# Design review: a nanobody against a Bdellovibrionales ferredoxin domain protein

The target is a (2Fe-2S) ferredoxin domain-containing protein from Bdellovibrionales.

Target sequence: MKKEVTSWSKRAVFVCTKCSKEIAPSELSNTENVAENLKNYLKAELRSKSLSKEIRVMTSSCLGACPKGEQAIAVIDSDNSTTQTVIICHPEKDKTEILDFISR

Starting nanobody, numbered sequentially along the chain: QVQLQESGGGLVQAGGSLRLSCAASGSILSRYTIGWYRQAPGKEREFVAGITLVGRTDYADSVKGRFTISRDNDTVYLQMNSLKPEDTAVYYCAASFSLRPERPERYLYWGQGTQVTVSS

Co-folded model of the target and the binder:
Amino acid sequence: MKKEVTSWSKRAVFVCTKCSKEIAPSELSNTENVAENLKNYLKAELRSKSLSKEIRVMTSSCLGACPKGEQAIAVIDSDNSTTQTVIICHPEKDKTEILDFISR
Amino acid sequence: QVQLQESGGGLVQAGGSLRLSCAASGSILSRYTIGWYRQAPGKEREFVAGITLVGRTDYADSVKGRFTISRDNDTVYLQMNSLKPEDTAVYYCAASFSLRPERPERYLYWGQGTQVTVSS
């Protein structure tokens, strides 16, 4: 088994693809690629802030949370200065608040 | 496991003010969205005010302009001004990881409540 250092220095963010599929279509302006669109939004905004090397955003299937009708996002810090957190949110309405949280 | 404790309730004359506090044991409140809810006798529990884990505040229309939620280190406060008899209720603080403070079903931990009574 070979060990390597991760490419991000501060934080990994995982957007759950399973949770996105359980959000009521009436809650969404775009029902296609919900988790991917949120990931792409966050990656683009982090790049514009020069944070893309520090903070990596990825998608993941199950995160172990079960937030019926809402989006789950796991936030994992490299230095473990805070507890690892799963945030329950709306993938469209809360995206700027999510960006603010993960950018800190 | 988080245990929440409200304080600051009591009896006050209409037009008066009270400041409620919410404190936790076993964790740090700044990691949570904190909501204040209230329940009057014979009514359903209703959302009053919330502060998200990133600091965004939200208020029920019935209290907007009179109540202010804030956070100081590990304590969340609800400043209640211009109190009316219809504000009489048991007030609860609650904690969640949701960015939607008005969704009561998302709250993981609830305090025991503190009575606020506003006399005319």
């Amino acid at each position: 088994m070979k060990k390597e250092v991760t490419s991000w220095s501060k934080r990994a963010v995982f957007v759950c693809t399973k949770c996105s599929k359980e959000i009521a279509p009436s809650e969404l302006s775009n029902t296609e690629n919900v988790a991917e669109n949120l990931k792409n939004y966050l990656k683009a905004e982090l790049r514009s802030k020069s944070l893309s090397k520090e903070i990596r955003v990825m998608t993941s299937s199950c995160l172990g949370a079960c937030p019926k009708g809402e989006q789950a996002i796991a936030v994992i810090d490299s230095d473990n200065s805070t507890t690892q957190t799963v945030i329950i949110c709306h993938p469209e309405k809360d995206k700027t608040e999510i960006l603010d949280f993960i950018s800190r | 496991q988080v245990q929440l404790q409200e304080s600051g309730g009591g009896l006050v004359q209409a037009g008066g003010s009270l400041r409620l506090s919410c404190a936790a044991s076993g964790s740090i409140l700044s990691r949570y969205t904190i909501g204040w809810y209230r329940q009057a006798p014979g009514k359903e529990r209703e959302f009053v005010a919330g502060i998200t884990l990133v600091g965004r505040t939200d208020y029920a229309d019935s209290v907007k302009g009179r109540f202010t939620i804030s956070r100081d280190n590990d304590t969340v406060y609800l400043q209640m001004n211009s109190l009316k008899p219809e504000d009489t209720a048991v007030y609860y603080c609650a904690a969640s990881f949701s960015l939607r403070p008005e969704r009561p079903e998302r709250y993981l931990y609830w305090g025991q409540g503190t009575q606020v009574t506003v006399s005319s």

Every structure and effect described here rests on computational prediction rather than measurement.

## 1. L53S, F97Y, R103N

Where L53S, F97Y and R103N are made, predicted affinity slips, so the starting design remains the parent. The binder's Leu53 rests on target Phe101 and its Phe97 on target Thr85, while its Arg103 only grazes the surface. Serine may give up useful hydrophobic contact, but the variant has no reliable pose to confirm this.

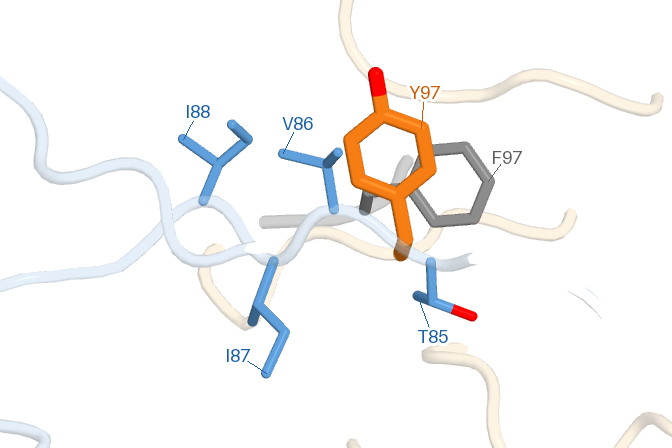
F97Y beside target Thr85 to Ile88, with the old side chain gray, the new one orange and target residues blue. Throughout, dashed lines are the polar contacts of just the one model drawn; the discussion ignores those that don't recur across predictions.

## 2. R56K, S98N

The R56K, S98N variant is predicted to associate less readily than the parent and is dropped. Binder Arg56, in CDR2, forms a salt bridge with target Glu97, while Ser98 in CDR3 brushes target Glu70 and Ile88. Lysine keeps the charge, so arginine's shape may matter, though either swap could be responsible.

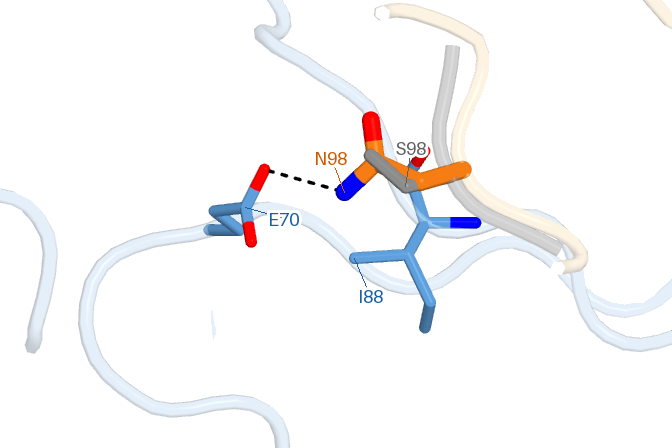
S98N near target Glu70 and Ile88.

## 3. F97L, R106Y

Here F97L and R106Y lower predicted binding, and the parent stands. The swaps remove the binder's ring on target Thr85 and an arginine that pairs with target Glu70 and hydrogen-bonds to the target's Lys68 backbone. The variant's placement is uncertain, and the two effects cannot be separated.

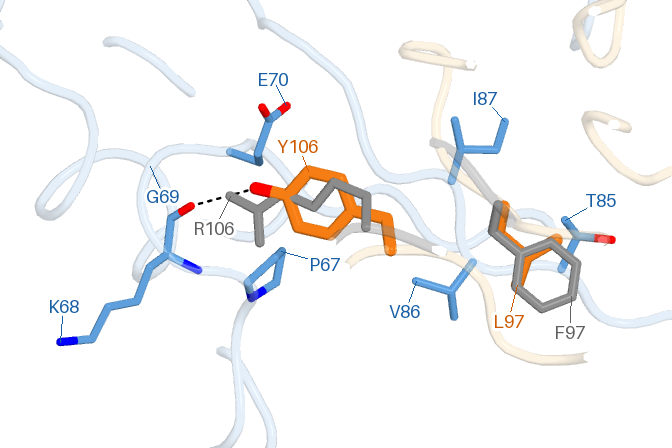
R106Y and F97L with target Lys68, Glu70 and Thr85.

## 4. F97H, R100P, E102R

In the F97H, R100P, E102R variant, modelled binding is weaker than in the parent, which is retained. Binder Arg100 lies near the like charge of target Lys93, and binder Glu102 has no steady partner. Proline could distort CDR3, but no dependable pose supports that inference.

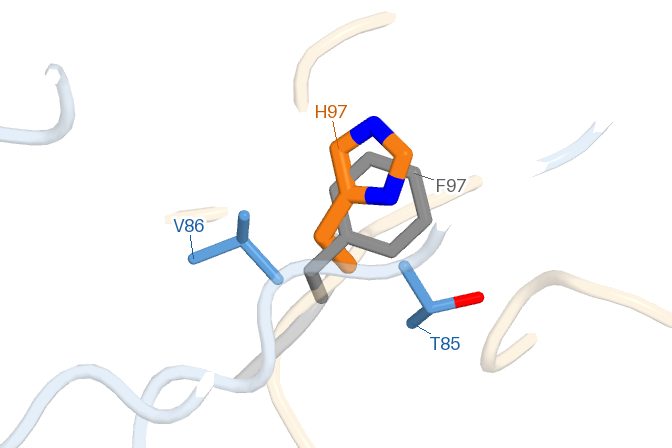
F97H beside target Thr85 and Val86.

## 5. R100N, R106K

R100N and R106K in the binder weaken predicted binding and are set aside. Asparagine removes a positive charge near target Lys93, while lysine preserves the one that faced target Glu70. Charge alone does not explain the loss, and the new contacts are unresolved.

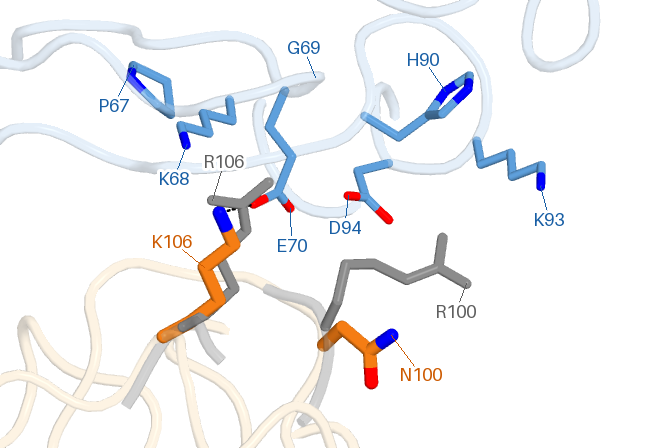
R106K and R100N with target Lys68, Glu70, Lys93 and Asp94.

## 6. R106H

Where R106H is made, predicted affinity is roughly preserved, and the parent stays. Histidine replaces the salt bridge to target Glu70 with a hydrogen bond, releases target Lys68 and gains contact with target Ile88. Binder Thr52 also stops packing against target Glu97. The salt bridge appears replaceable when other contacts compensate.

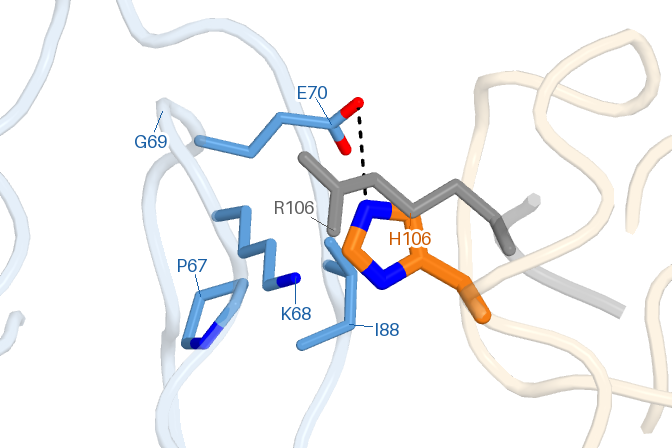
R106H among target Lys68, Glu70 and Ile88.

## 7. V54T

The V54T variant is predicted to associate more readily than the parent and replaces it. In CDR2, threonine keeps valine's packing against target Glu97 and Phe101 and the backbone hydrogen bond to target Arg104, though it no longer leans on that arginine. It also adds a hydrogen bond to target Glu97. The gain probably comes from offering this carboxylate a hydroxyl with little change in side-chain size.

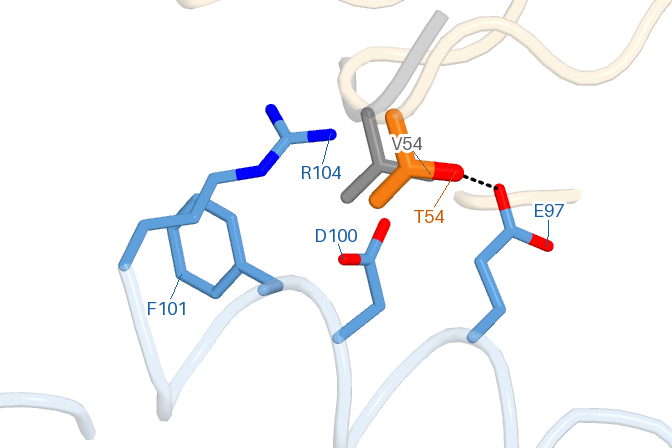
V54T beside target Glu97, Phe101 and Arg104.

## 8. L99F, R106E

Here L99F and R106E sharply lower predicted binding, and neither is kept. Binder Leu99 nestles among target Ile87, Cys89, Asp94 and Glu97, with its backbone hydrogen-bonded to that of target Ile88. Phenylalanine may crowd this site, and glutamate may repel target Glu70. Without a trustworthy pose, both explanations stay open.

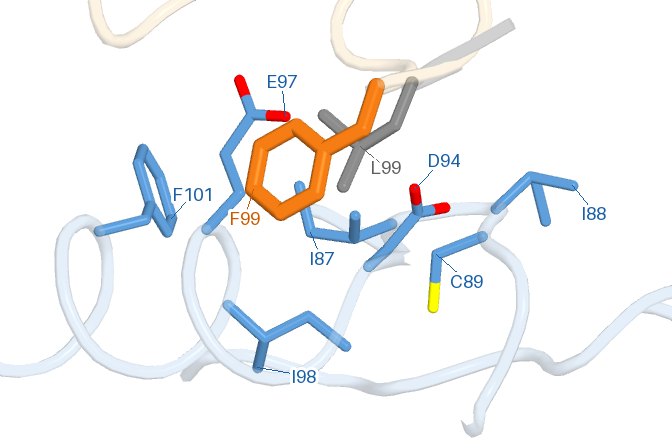
L99F among target Ile87, Cys89, Asp94 and Glu97.

## 9. L99N, R103N, R106H

In the L99N, R103N, R106H variant, computed binding is far weaker than in the parent, which stands. R106H alone was tolerated earlier, and binder Arg103 hardly reaches target Glu70. Suspicion therefore falls on putting polar asparagine against target Ile87 and Cys89, although that swap is not isolated and the pose is uncertain.

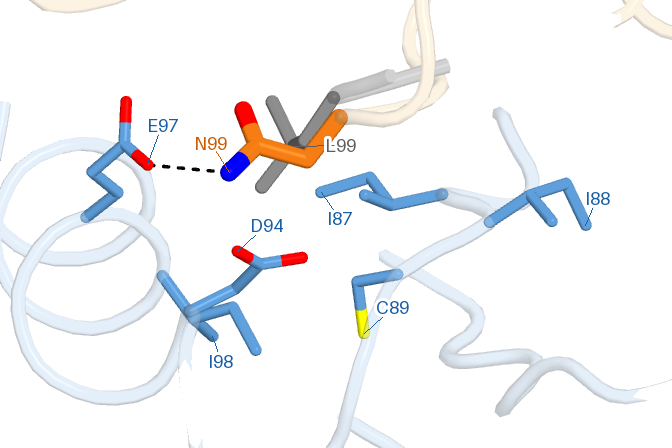
L99N with target Ile87, Ile88, Cys89 and Ile98.

## 10. T52R

T52R in the binder leaves predicted binding about as it is and is not adopted. A salt bridge replaces the hydrogen bond to target Glu97. In CDR3, Ser98 gains packing against target Ile88, but Phe97 loses it with target Thr85 and Leu99 with target Glu97. These changes plausibly cancel.

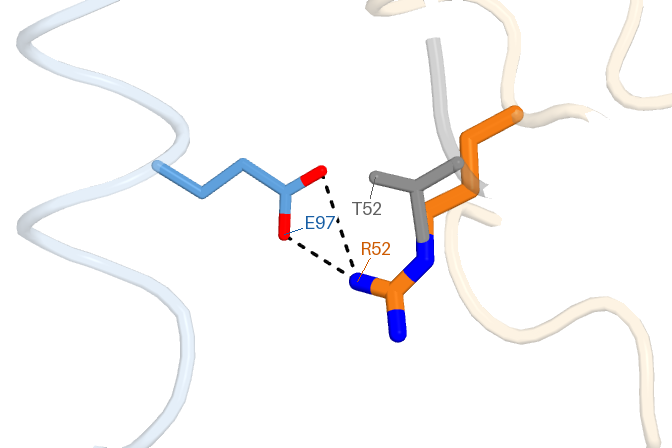
T52R beside target Glu97.

## 11. T54V, F97H, R100P

Where T54V, F97H and R100P are made, predicted affinity falls steeply, and the variant is discarded. Valine lacks the hydroxyl that bonds to target Glu97, and proline cannot form the salt bridge that this parent's Arg100 makes with target Asp94. The ring on target Thr85 changes too, and no settled pose helps divide the blame.

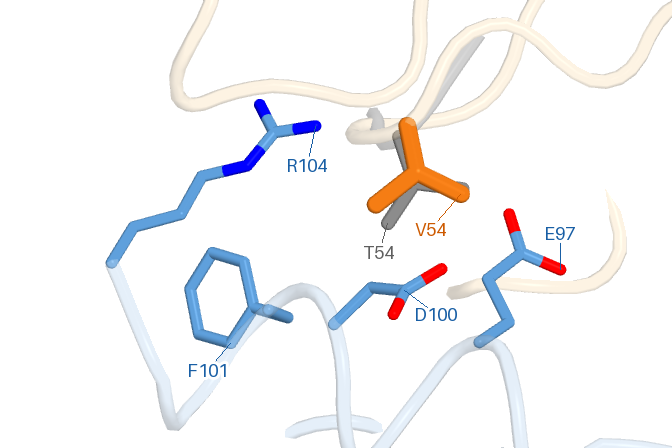
T54V near target Glu97, Phe101 and Arg104.

## 12. T54V, E102R

The T54V, E102R variant is expected to associate less readily than the parent and is dropped. Valine still touches target Glu97 and Phe101, but the hydrogen bonds to target Glu97 and Arg104 disappear. Binder position 102 has no steady contact before or after, so the reversion is the likelier cause, mirroring variant 7.

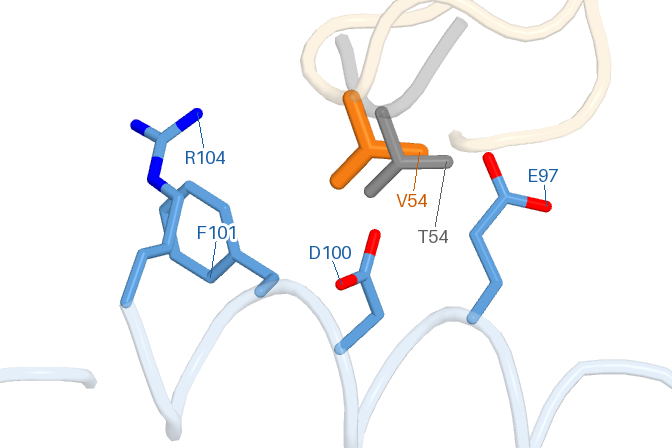
T54V with target Glu97, Asp100, Phe101 and Arg104.

## 13. F97H, E102R

Here F97H and E102R raise predicted binding, giving a new parent. Binder His97 keeps the backbone pairing with target Ile88, shifts its packing from target Thr85 to Val86, and hydrogen-bonds to that valine's backbone. Binder Ser98 settles against target Ile88, while binder Arg102 finds no lasting partner. A polar ring may suit this strand, but neither swap is tested alone.

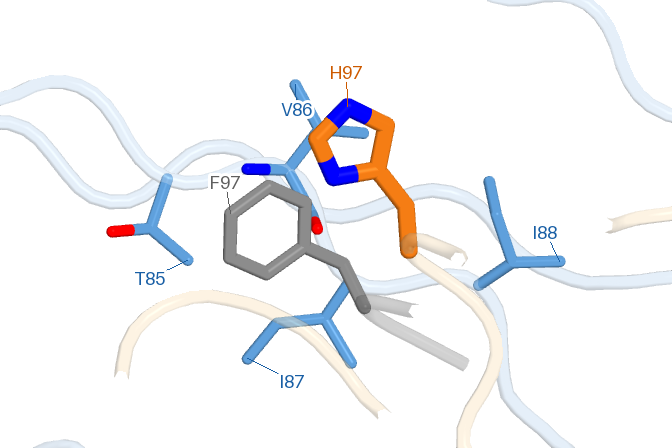
F97H along target Thr85 to Ile88.

## 14. S98M, R100N

In the S98M, R100N variant, modelled binding is much weaker than in the parent, which is retained. Methionine lies against target Ile88, as serine does. Asparagine forfeits the salt bridge to target Asp94, and binder His97 loses its hydrogen bond to target Val86. Those losses may matter together in this particular parent.

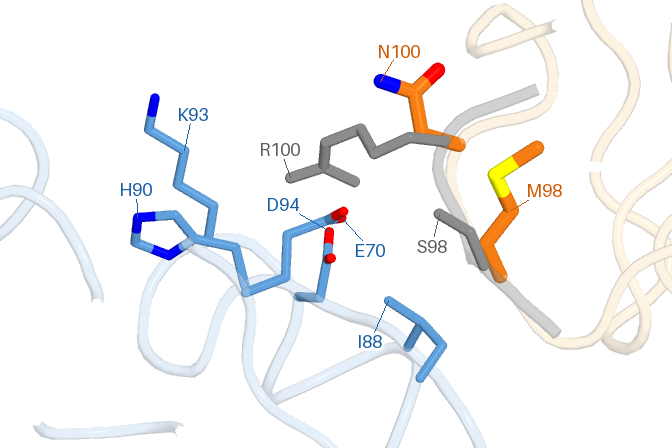
S98M and R100N with target Ile88, Lys93 and Asp94.

## 15. S30E, S96A, S98M

S30E, S96A and S98M in the binder strengthen predicted binding, and all three carry forward. Of these positions, only 98 steadily touches the target, still at Ile88. Binder His97 loses its contacts with target Val86. Meanwhile Arg31 in CDR1 gains packing against target Phe101 and a hydrogen bond to the target's Val75 backbone, despite nearing the like charge of target Arg11. The benefit may thus be indirect, through the placement of CDR1.

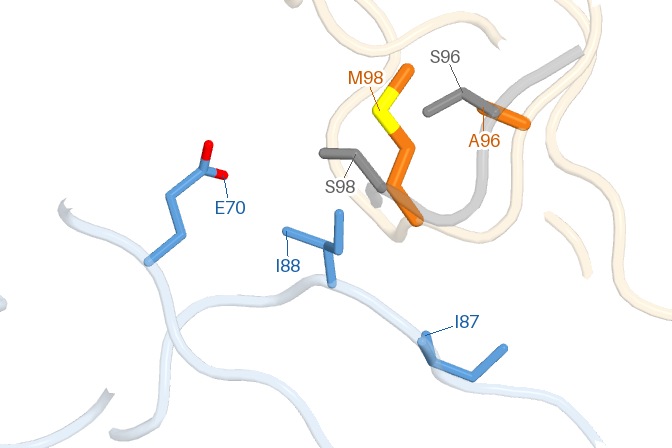
S98M and S96A near target Glu70, Ile87 and Ile88.

## 16. R31N, T54D, R56Y

Where R31N, T54D and R56Y are made, predicted affinity plunges, and the parent stays. The swaps remove the arginines that pair with target Asp77 and Glu97, and replace a hydroxyl bonded to that glutamate with a negative charge. Poorer charge complementarity is a likely cause, though the variant cannot be placed reliably.

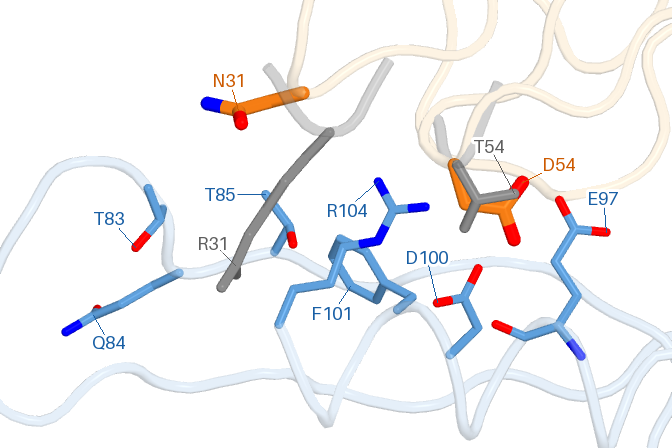
R31N and T54D, laid onto the parent's pose, with target Thr83, Thr85, Glu97 and Phe101.

## 17. I28T, R100N

The I28T, R100N variant is predicted to associate more readily than the parent and is adopted. Binder position 28 makes no steady contact with either side chain. Asparagine gives up the salt bridge to target Asp94 but also removes a positive charge pressed against target Lys93. That relief might help here, yet R100N also appears in two variants with weaker predicted binding, so the contacts do not settle the cause.

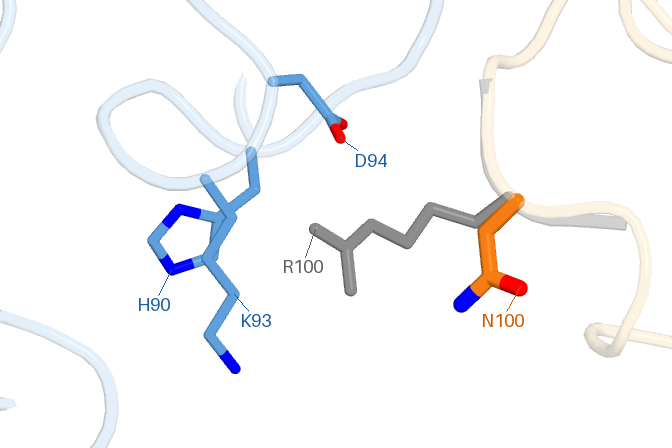
R100N near target His90, Lys93 and Asp94.

## The resulting design and the target's preferences

Variant 17 is the best overall, with far stronger predicted binding than the start. It carries I28T, S30E, V54T, S96A, F97H, S98M, R100N and E102R.

Final sequence: QVQLQESGGGLVQAGGSLRLSCAASGSTLERYTIGWYRQAPGKEREFVAGITLTGRTDYADSVKGRFTISRDNDTVYLQMNSLKPEDTAVYYCAAAHMLNPRRPERYLYWGQGTQVTVSS

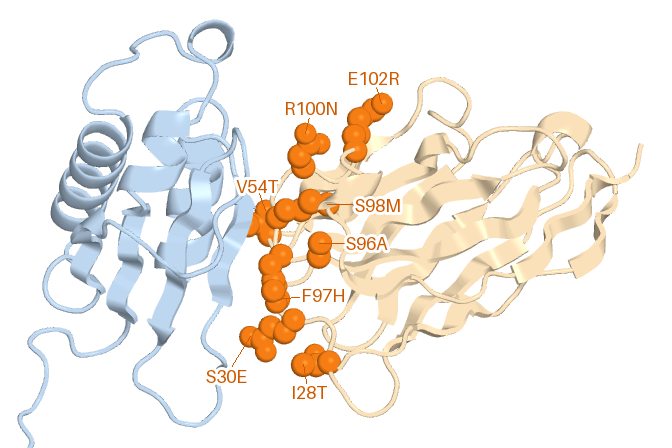
The final complex, with the target pale blue, the binder pale orange and side chains that differ from the start as orange spheres.

The predictions favor a CDR2 that surrounds target Glu97 with hydrogen-bond donors and positive charge, here Thr52, Thr54 and Arg56. Binder Thr54 has the clearest support, since V54T helps on its own. Beside it, hydrophobic Leu53 covers target Ile87 and Phe101. In CDR1, Arg31 reaches target Asp77, Thr83, Thr85 and Phe101.

In CDR3, the favored arrangement pairs the backbones of His97 and Leu99 with target Ile88 and seats the leucine against target Ile87 and Cys89. Binder Arg103 and Arg106 form salt bridges with target Glu70, although histidine serves about as well at 106 in the starting design. Binder His97, Met98 and Asn100 each occur in both gains and losses, so their value appears to depend on the accompanying swaps.

The predictions disfavor variants with acidic residues facing target Glu70 or Glu97, an aromatic or polar replacement for binder Leu99, proline at binder position 100, or loss of binder Arg31 or Arg56. Each of these cautions is inferred from swaps made in combination.